# Side-chain swaps in an antibody Fv against an S4 domain protein

The starting design is an antibody Fv modelled against an RNA-binding S4 domain-containing protein from Alphaproteobacteria. Every structure and binding effect described here is a computational prediction, with no experimental measurement behind it.

Target sequence: MRIDRYLHCIRLIKSRTQAQALIEEGRTRIDGKRVEKVSEPVRVGSTIALPLRGEVRVLRVLALPTRRGPAPEARACYEELPESRPVDGTERPQ

Starting design: VH: EVQLVQSGAEVKKPGSSVKVSCKASGGTFNWYGISWVRQAPGQGLEWMGGINLRYGTTNYAQKFQGRVTITADESTSTAYMELSSLRSEDTAVYYCARTVISSGFTPSYVDSWGQGTLVTVSS VL: NFMLTQPHSVSESPGKTVTISCTRSSGSTGVFNVYWYQQRPGSAPTTVIYRMNERASGVPDRFSGSIDSSSNSASLTISGLKTEDEADYYCQSIDYSRDTWVFGGGTKLTVL

The predicted pose of the binder on its target:
Amino acid sequence: MRIDRYLHCIRLIKSRTQAQALIEEGRTRIDGKRVEKVSEPVRVGSTIALPLRGEVRVLRVLALPTRRGPAPEARACYEELPESRPVDGTERPQ
Amino acid sequence: EVQLVQSGAEVKKPGSSVKVSCKASGGTFNWYGISWVRQAPGQGLEWMGGINLRYGTTNYAQKFQGRVTITADESTSTAYMELSSLRSEDTAVYYCARTVISSGFTPSYVDSWGQGTLVTVSS
Amino acid sequence: NFMLTQPHSVSESPGKTVTISCTRSSGSTGVFNVYWYQQRPGSAPTTVIYRMNERASGVPDRFSGSIDSSSNSASLTISGLKTEDEADYYCQSIDYSRDTWVFGGGTKLTVL
Repeated sequence: MRIDRYLHCIRLIKSRTQAQALIEEGRTRIDGKRVEKVSEPVRVGSTIALPLRGEVRVLRVLALPTRRGPAPEARACYEELPESRPVDGTERPQ
Repeated sequence: EVQLVQSGAEVKKPGSSVKVSCKASGGTFNWYGISWVRQAPGQGLEWMGGINLRYGTTNYAQKFQGRVTITADESTSTAYMELSSLRSEDTAVYYCARTVISSGFTPSYVDSWGQGTLVTVSS
Repeated sequence: NFMLTQPHSVSESPGKTVTISCTRSSGSTGVFNVYWYQQRPGSAPTTVIYRMNERASGVPDRFSGSIDSSSNSASLTISGLKTEDEADYYCQSIDYSRDTWVFGGGTKLTVL
């Protein structure tokens, strides 16, 4: 599943256009590798790191949605990992 | 490694309240959630509710809504569960469990359990 | 809301393989994420399996999890059984509509 569609369908980004713009900033990673294309594939078990609303968010992909559904359906598709950090420089515990 | 240390066992009378503490050591306290899970003698695990320490939001199981209050004190790295209007059915071991914070309200998985606190409710 | 059903008990000999099932109520829909906990007598629970099939730190690779969302079922499989595996095992899932946890009733594993 394309990363731009995935981020939209799980309700982290409001539109696919905004998801594409975020990815084009060049700060998104899948499994530690910088994402170069908005069409980069996401699979179950992938780890996604992205800057979002003043935080670096680290997510594990649990399922690939078939649509942008209601919020509970979206929350079931991913899980936030302990590596998430605020942009303001506060570190998470090891 | 993270450790969760709970307050000691308590004996309470019906109609009273109990407040169990859960002190976290190791790491940044407000990056986690704390859930409370109880276990009556010979019974299974029962989720009571939890707090997202990052946002200060709480959620409670419907069974305990109105009787349970979950709070936290960042300065002491301690979470609390208070259960009011105690009945004999509330006799159980009460566990705190530390969870990874998500951007939503529902924590994802438990990375540490407290040792448990026995609360006995008897006349 | 939904319920999780586990067998009350299972037993098997050392060295053998056991599977503990966890079934979500029929008619339930959506992604089925499952976590597994081990509780030895007189002890607090410990996490064995995160989300579907990831083992917690220090958990031997003879412990594995599987999930079939289309059949509302999950399994914890323990191969090469050891006497130290004798414990109660609980599955847990999340009701994302209510933001609540749901536990199975627990399974007592006896190693004979």

Antibody residues are marked HC (heavy chain) or LC (light chain), and unmarked residues are the target's. Numbering runs sequentially along each chain, without an antibody numbering scheme.

The light chain covers a helix and neighbouring strands. LC Y96 lies against P72, R75 and A76, while LC D99 forms a salt bridge with R75. LC E54 pairs with R60, and LC R51 pairs with E79 despite sitting near the positive R60. The heavy chain's third binding loop, CDR-H3, meets E79 and P82, and HC W31 rests on the target's tail around R85 and P86.

Each variant is built from and compared with the template, meaning the best design so far.

1. HC W31→R + HC I101→L + LC T29→V is predicted to diminish binding. Only the tryptophan has substantial contacts in the template, so losing its broad ring is a plausible cause. The variant has no reliable pose, leaving its new contacts unknown.

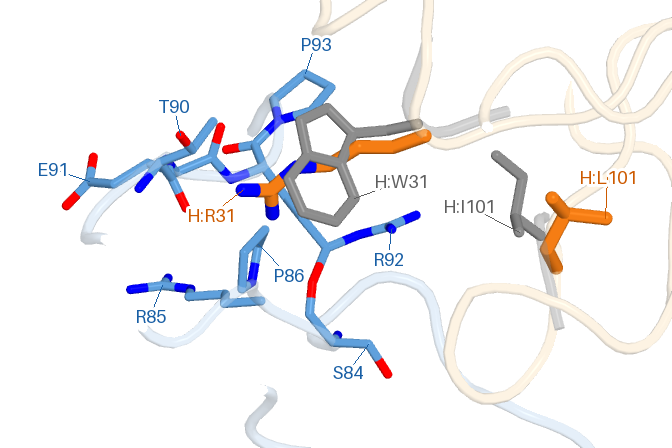
HC W31→R + HC I101→L is overlaid on the template's pose near R85, P86 and R92, with old side chains gray, new ones orange and target residues blue. Here and below, any dashes link polar atoms that lie close in one sampled model; the text follows the consensus of the predictions, so the two can differ.

2. HC R54→G + LC Y96→L + LC D99→S is computed to be unfavorable. The swaps remove the salt-bridge partners of E55 and R75, along with the ring against the helix. No dependable pose emerges, and the three effects cannot be separated.

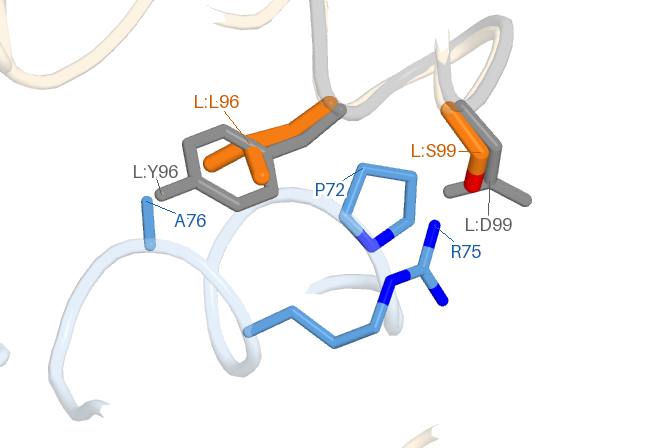
LC Y96→L + LC D99→S is placed on the template's pose beside P72, R75 and A76.

3. With HC W31→E + HC I101→R + LC D99→Q, binding is predicted to diminish. Two hydrophobic side chains become charged, and R75 loses its acidic partner. Either change might matter, but the model cannot place this variant with confidence.

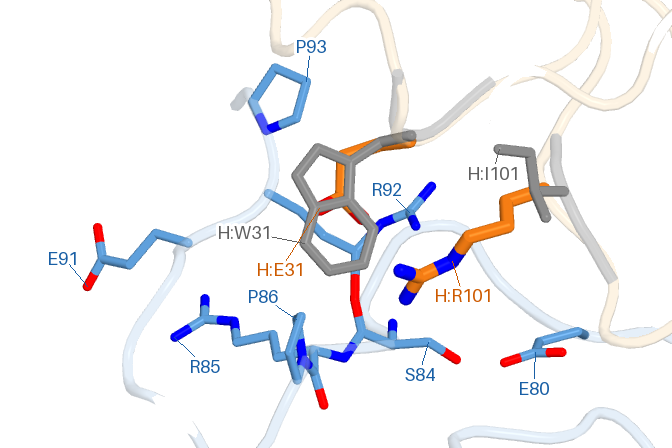
HC W31→E + HC I101→R is superimposed on the template's pose near E80, R85 and P86.

4. HC S103→G + LC N33→Y + LC R51→G is computed to be unfavorable. In the template, these side chains make polar bonds to Y78, the A76 backbone and E79, respectively. Glycine has no side chain to offer, and tyrosine may be too bulky for the asparagine's place, though the new pose is uncertain.

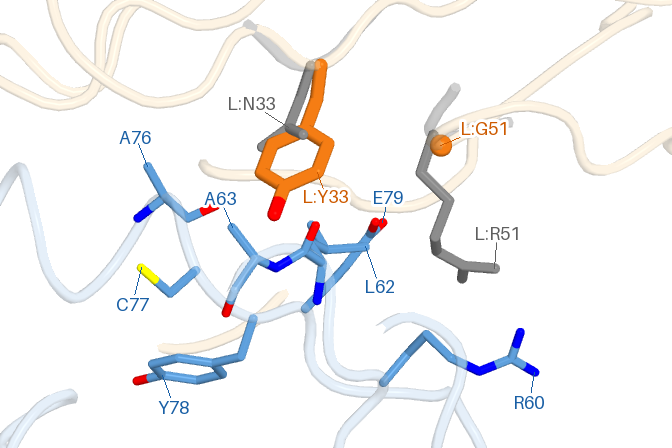
LC R51→G + LC N33→Y is drawn on the template's pose with R60, L62, A76 and E79.

5. Swapping HC Y32→R + HC V100→R + LC E54→R is predicted to diminish binding. One arginine replaces the valine touching P82, and another replaces the acidic partner of R60. Repulsion from R60 is a reasonable inference, although there is no trustworthy pose to check it against.

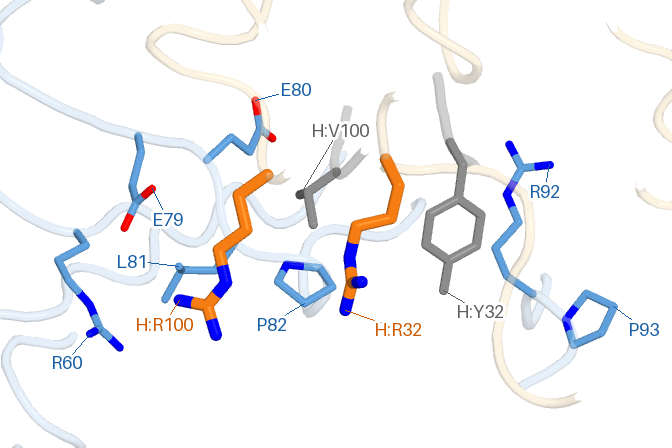
HC V100→R + HC Y32→R appears with E79, E80, L81 and P82.

6. HC T28→I + LC R51→K + LC D99→M is computed to be roughly neutral, so the template stays. Lysine preserves the E79 salt bridge, and HC I28 has no steady contact. LC M99 touches P72 in place of the old bridge to R75. As the pose shifts, HC F105 meets the helix, perhaps offsetting contacts lost elsewhere.

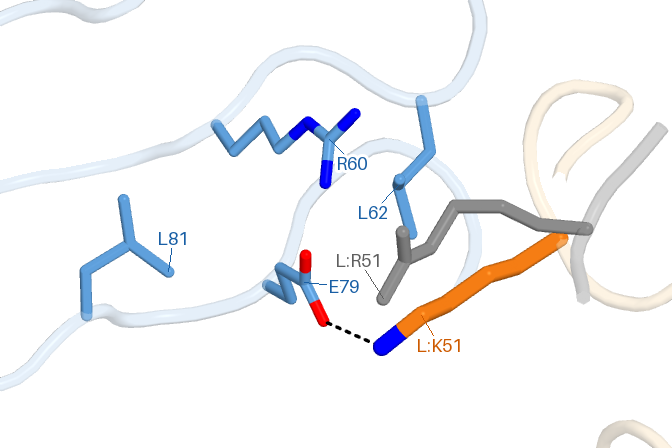
LC R51→K is shown among R60, L62, E79 and L81.

7. HC I101→L + LC Y35→L + LC Y96→I is predicted to diminish binding. Gone are the hydroxyl that bonds to E79 and the aromatic ring lying on the helix. Aliphatic side chains may be poor substitutes for these, but the variant's placement is unresolved.

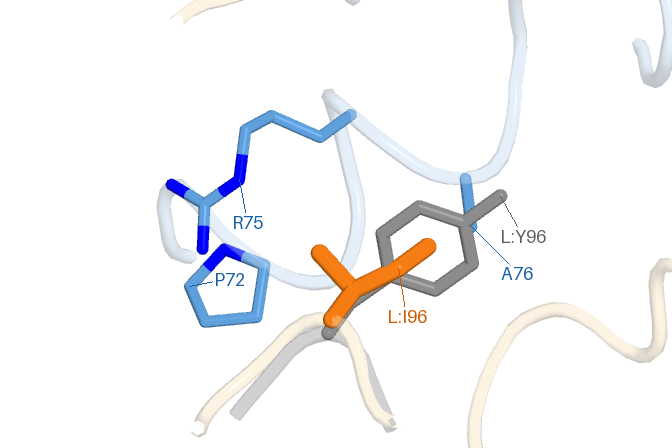
LC Y96→I is overlaid on the template's pose at P72, R75 and A76.

8. For HC W31→M + LC Y35→R + LC Y96→W, the result is computed to be unfavorable. In principle, arginine could pair with E79 and tryptophan could cover the helix, yet no reliable pose supports either idea. Every replacement of LC Y96 so far accompanies a setback, though always alongside other swaps.

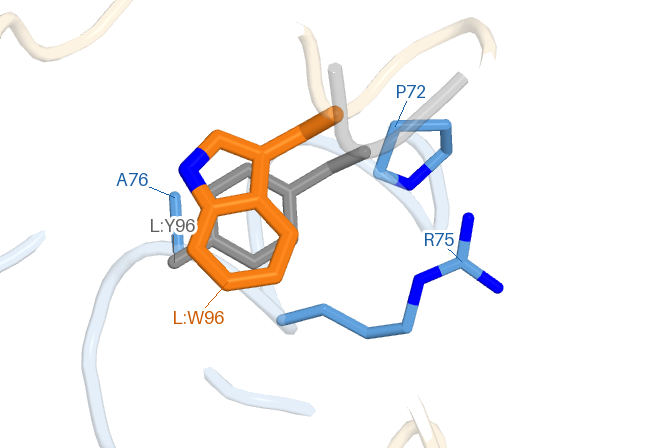
LC Y96→W is shown beside P72, R75 and A76.

9. HC W31→M + LC Y35→H leaves predicted binding about the same and is not kept. Methionine touches P82 instead of the tryptophan's stretch of tail, and histidine loses the hydrogen bond to E79. The shifted pose may compensate, partly through a backbone hydrogen bond between HC I101 and E80.

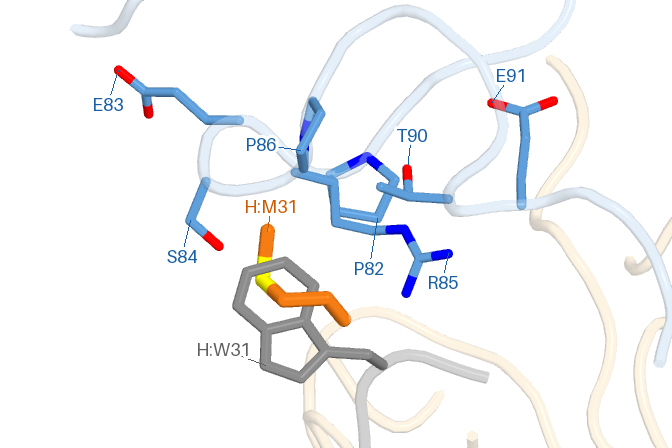
HC W31→M appears with P82, R85, P86 and T90.

10. HC G27→I + LC R51→K is computed to make little difference, and the starting design remains the template. The isoleucine finds no steady partner, while HC R54 gains a salt bridge to E80. Lysine reproduces the arginine's apparent compromise, paired with E79 but close to the like charge of R60.

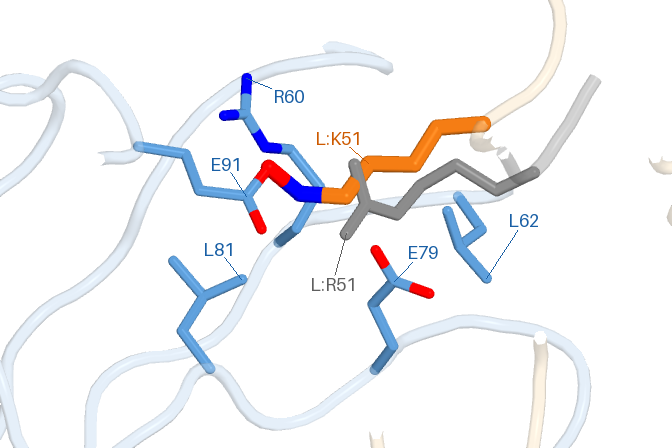
LC R51→K is drawn with R60, L62 and E79.

11. HC Y109→R is predicted to boost binding, and this variant becomes the template. Where tyrosine rests against E79 and P82, arginine forms a salt bridge with E79. The swap stands alone, so it earns the credit, probably through charge pairing. In the adjusted pose, LC R51 loses its own bridge to E79 but stays near R60.

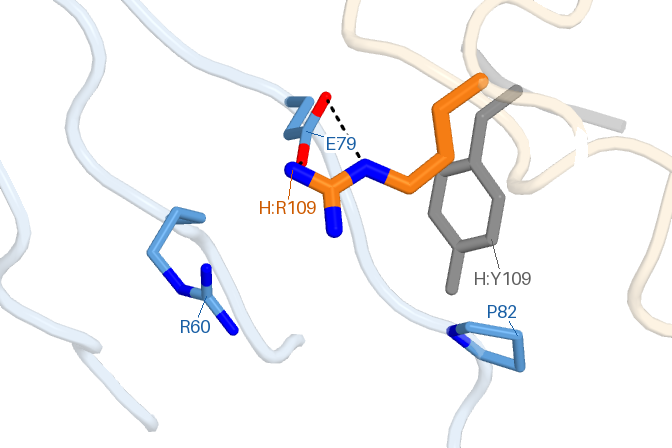
HC Y109→R is shown with R60, E79 and P82.

12. LC R51→K + LC E54→A is computed to be unfavorable against this template. Alanine removes the salt bridge to R60, while lysine keeps a positive charge beside it. Since the lysine is tolerated in variants 6 and 10, albeit on the earlier template, the missing glutamate is the likelier cause.

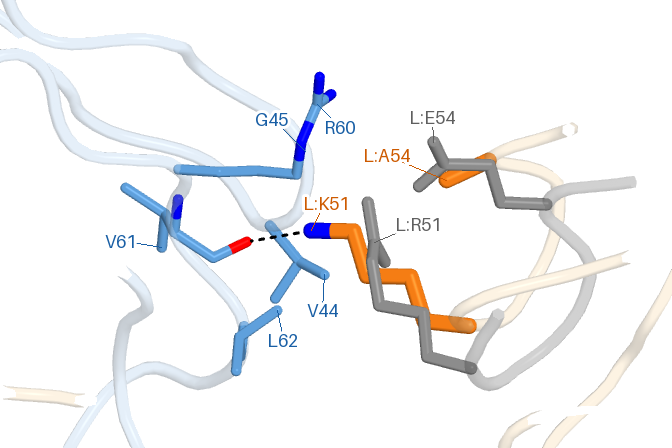
LC R51→K + LC E54→A appears near V44, R60 and L62.

13. HC I101→M + LC R51→V is predicted to boost binding greatly, and both swaps enter the template. Valine keeps the hydrophobic contact with L62 and removes the positive charge near R60, plausibly a relief now that HC R109 pairs with E79. HC M101 only grazes E80, losing the template's backbone hydrogen bond there, while HC W31 gains contacts with E55 and S84. The valine offers the clearer explanation, but neither swap is tested alone.

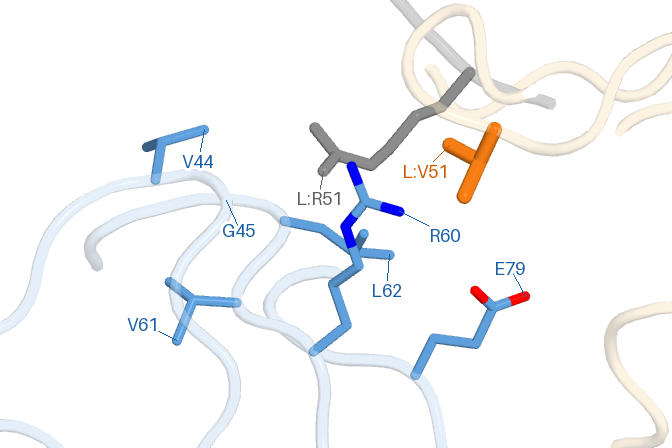
LC R51→V is shown among V44, R60, L62 and E79.

14. HC V100→P + HC M101→F + LC D99→P is computed to be favorable, and all three carry forward. HC P100 retains the valine's contacts with E80, L81 and P82. HC F101 reaches E55, S84, R85 and P86, taking over some surface from HC W31, and HC F105 settles against R75. This added packing may outweigh the R75 salt bridge that LC P99 cannot make.

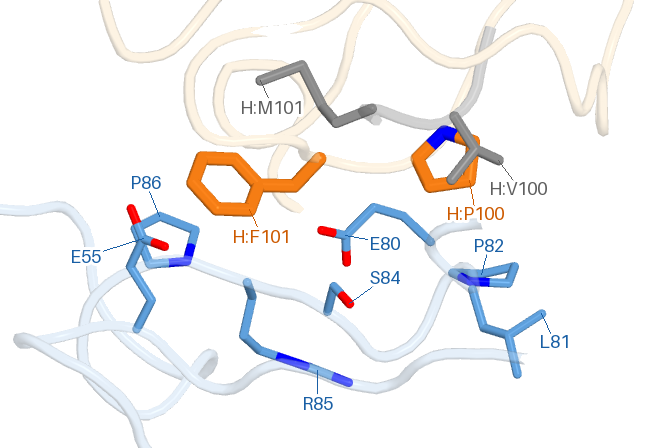
HC V100→P + HC M101→F is drawn with E55, E80, P82, S84, R85 and P86.

15. With HC P100→I + HC R109→F + LC S97→W, binding is predicted to diminish sharply, so the template stands. Isoleucine keeps the proline's partners, and tryptophan adds P70 to the P72 contact. Phenylalanine touches E79 but cannot pair with its charge, a likely cost given variant 11. The pose also moves, separating HC Y55 and HC F101 from E55.

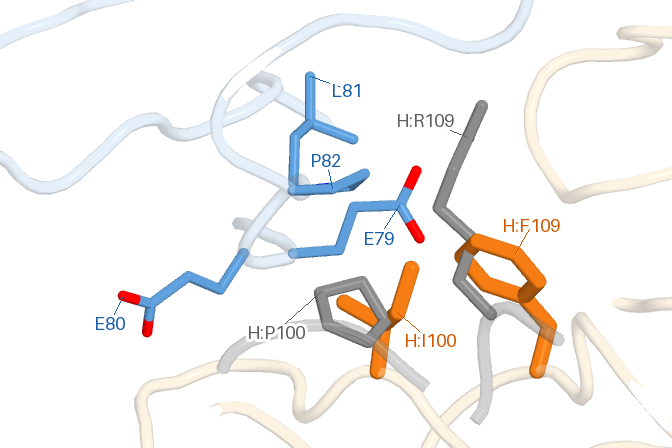
HC P100→I + HC R109→F appears beside E79, E80, L81 and P82.

The best design overall is variant 14, predicted to bind far better than the start. Its net changes are HC V100→P + HC I101→F + HC Y109→R + LC R51→V + LC D99→P.

Final design: VH: EVQLVQSGAEVKKPGSSVKVSCKASGGTFNWYGISWVRQAPGQGLEWMGGINLRYGTTNYAQKFQGRVTITADESTSTAYMELSSLRSEDTAVYYCARTPFSSGFTPSRVDSWGQGTLVTVSS VL: NFMLTQPHSVSESPGKTVTISCTRSSGSTGVFNVYWYQQRPGSAPTTVIYVMNERASGVPDRFSGSIDSSSNSASLTISGLKTEDEADYYCQSIDYSRPTWVFGGGTKLTVL

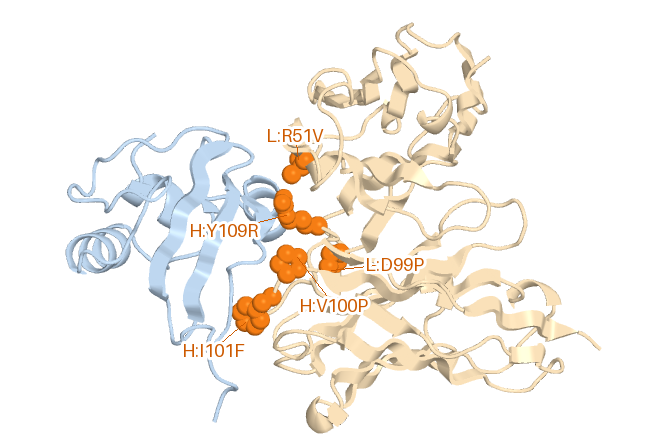
The whole final complex shows the target in pale blue, the binder in pale orange and side chains that differ from the start as orange spheres.

Against this target, the predictions favor matched charges on the strands: arginine at HC 109 for E79, the only swap tested alone, and glutamate at LC 54 for R60. Nearby, they favor a small hydrophobic side chain at LC 51, against L62. LC N33 and LC Y35 supply hydrogen bonds to the A76 backbone and E79.

On either side, the favored interface relies on close packing. It uses a compact nonpolar residue at HC 100 against E80 to P82, an aromatic ring at HC 101 against S84 to P86, and tyrosine at LC 96 on the helix. The salt bridge from LC 99 to R75 appears dispensable.

The predictions argue against positive charge beside R60, an uncharged ring at HC 109, and removing several established contacts at once.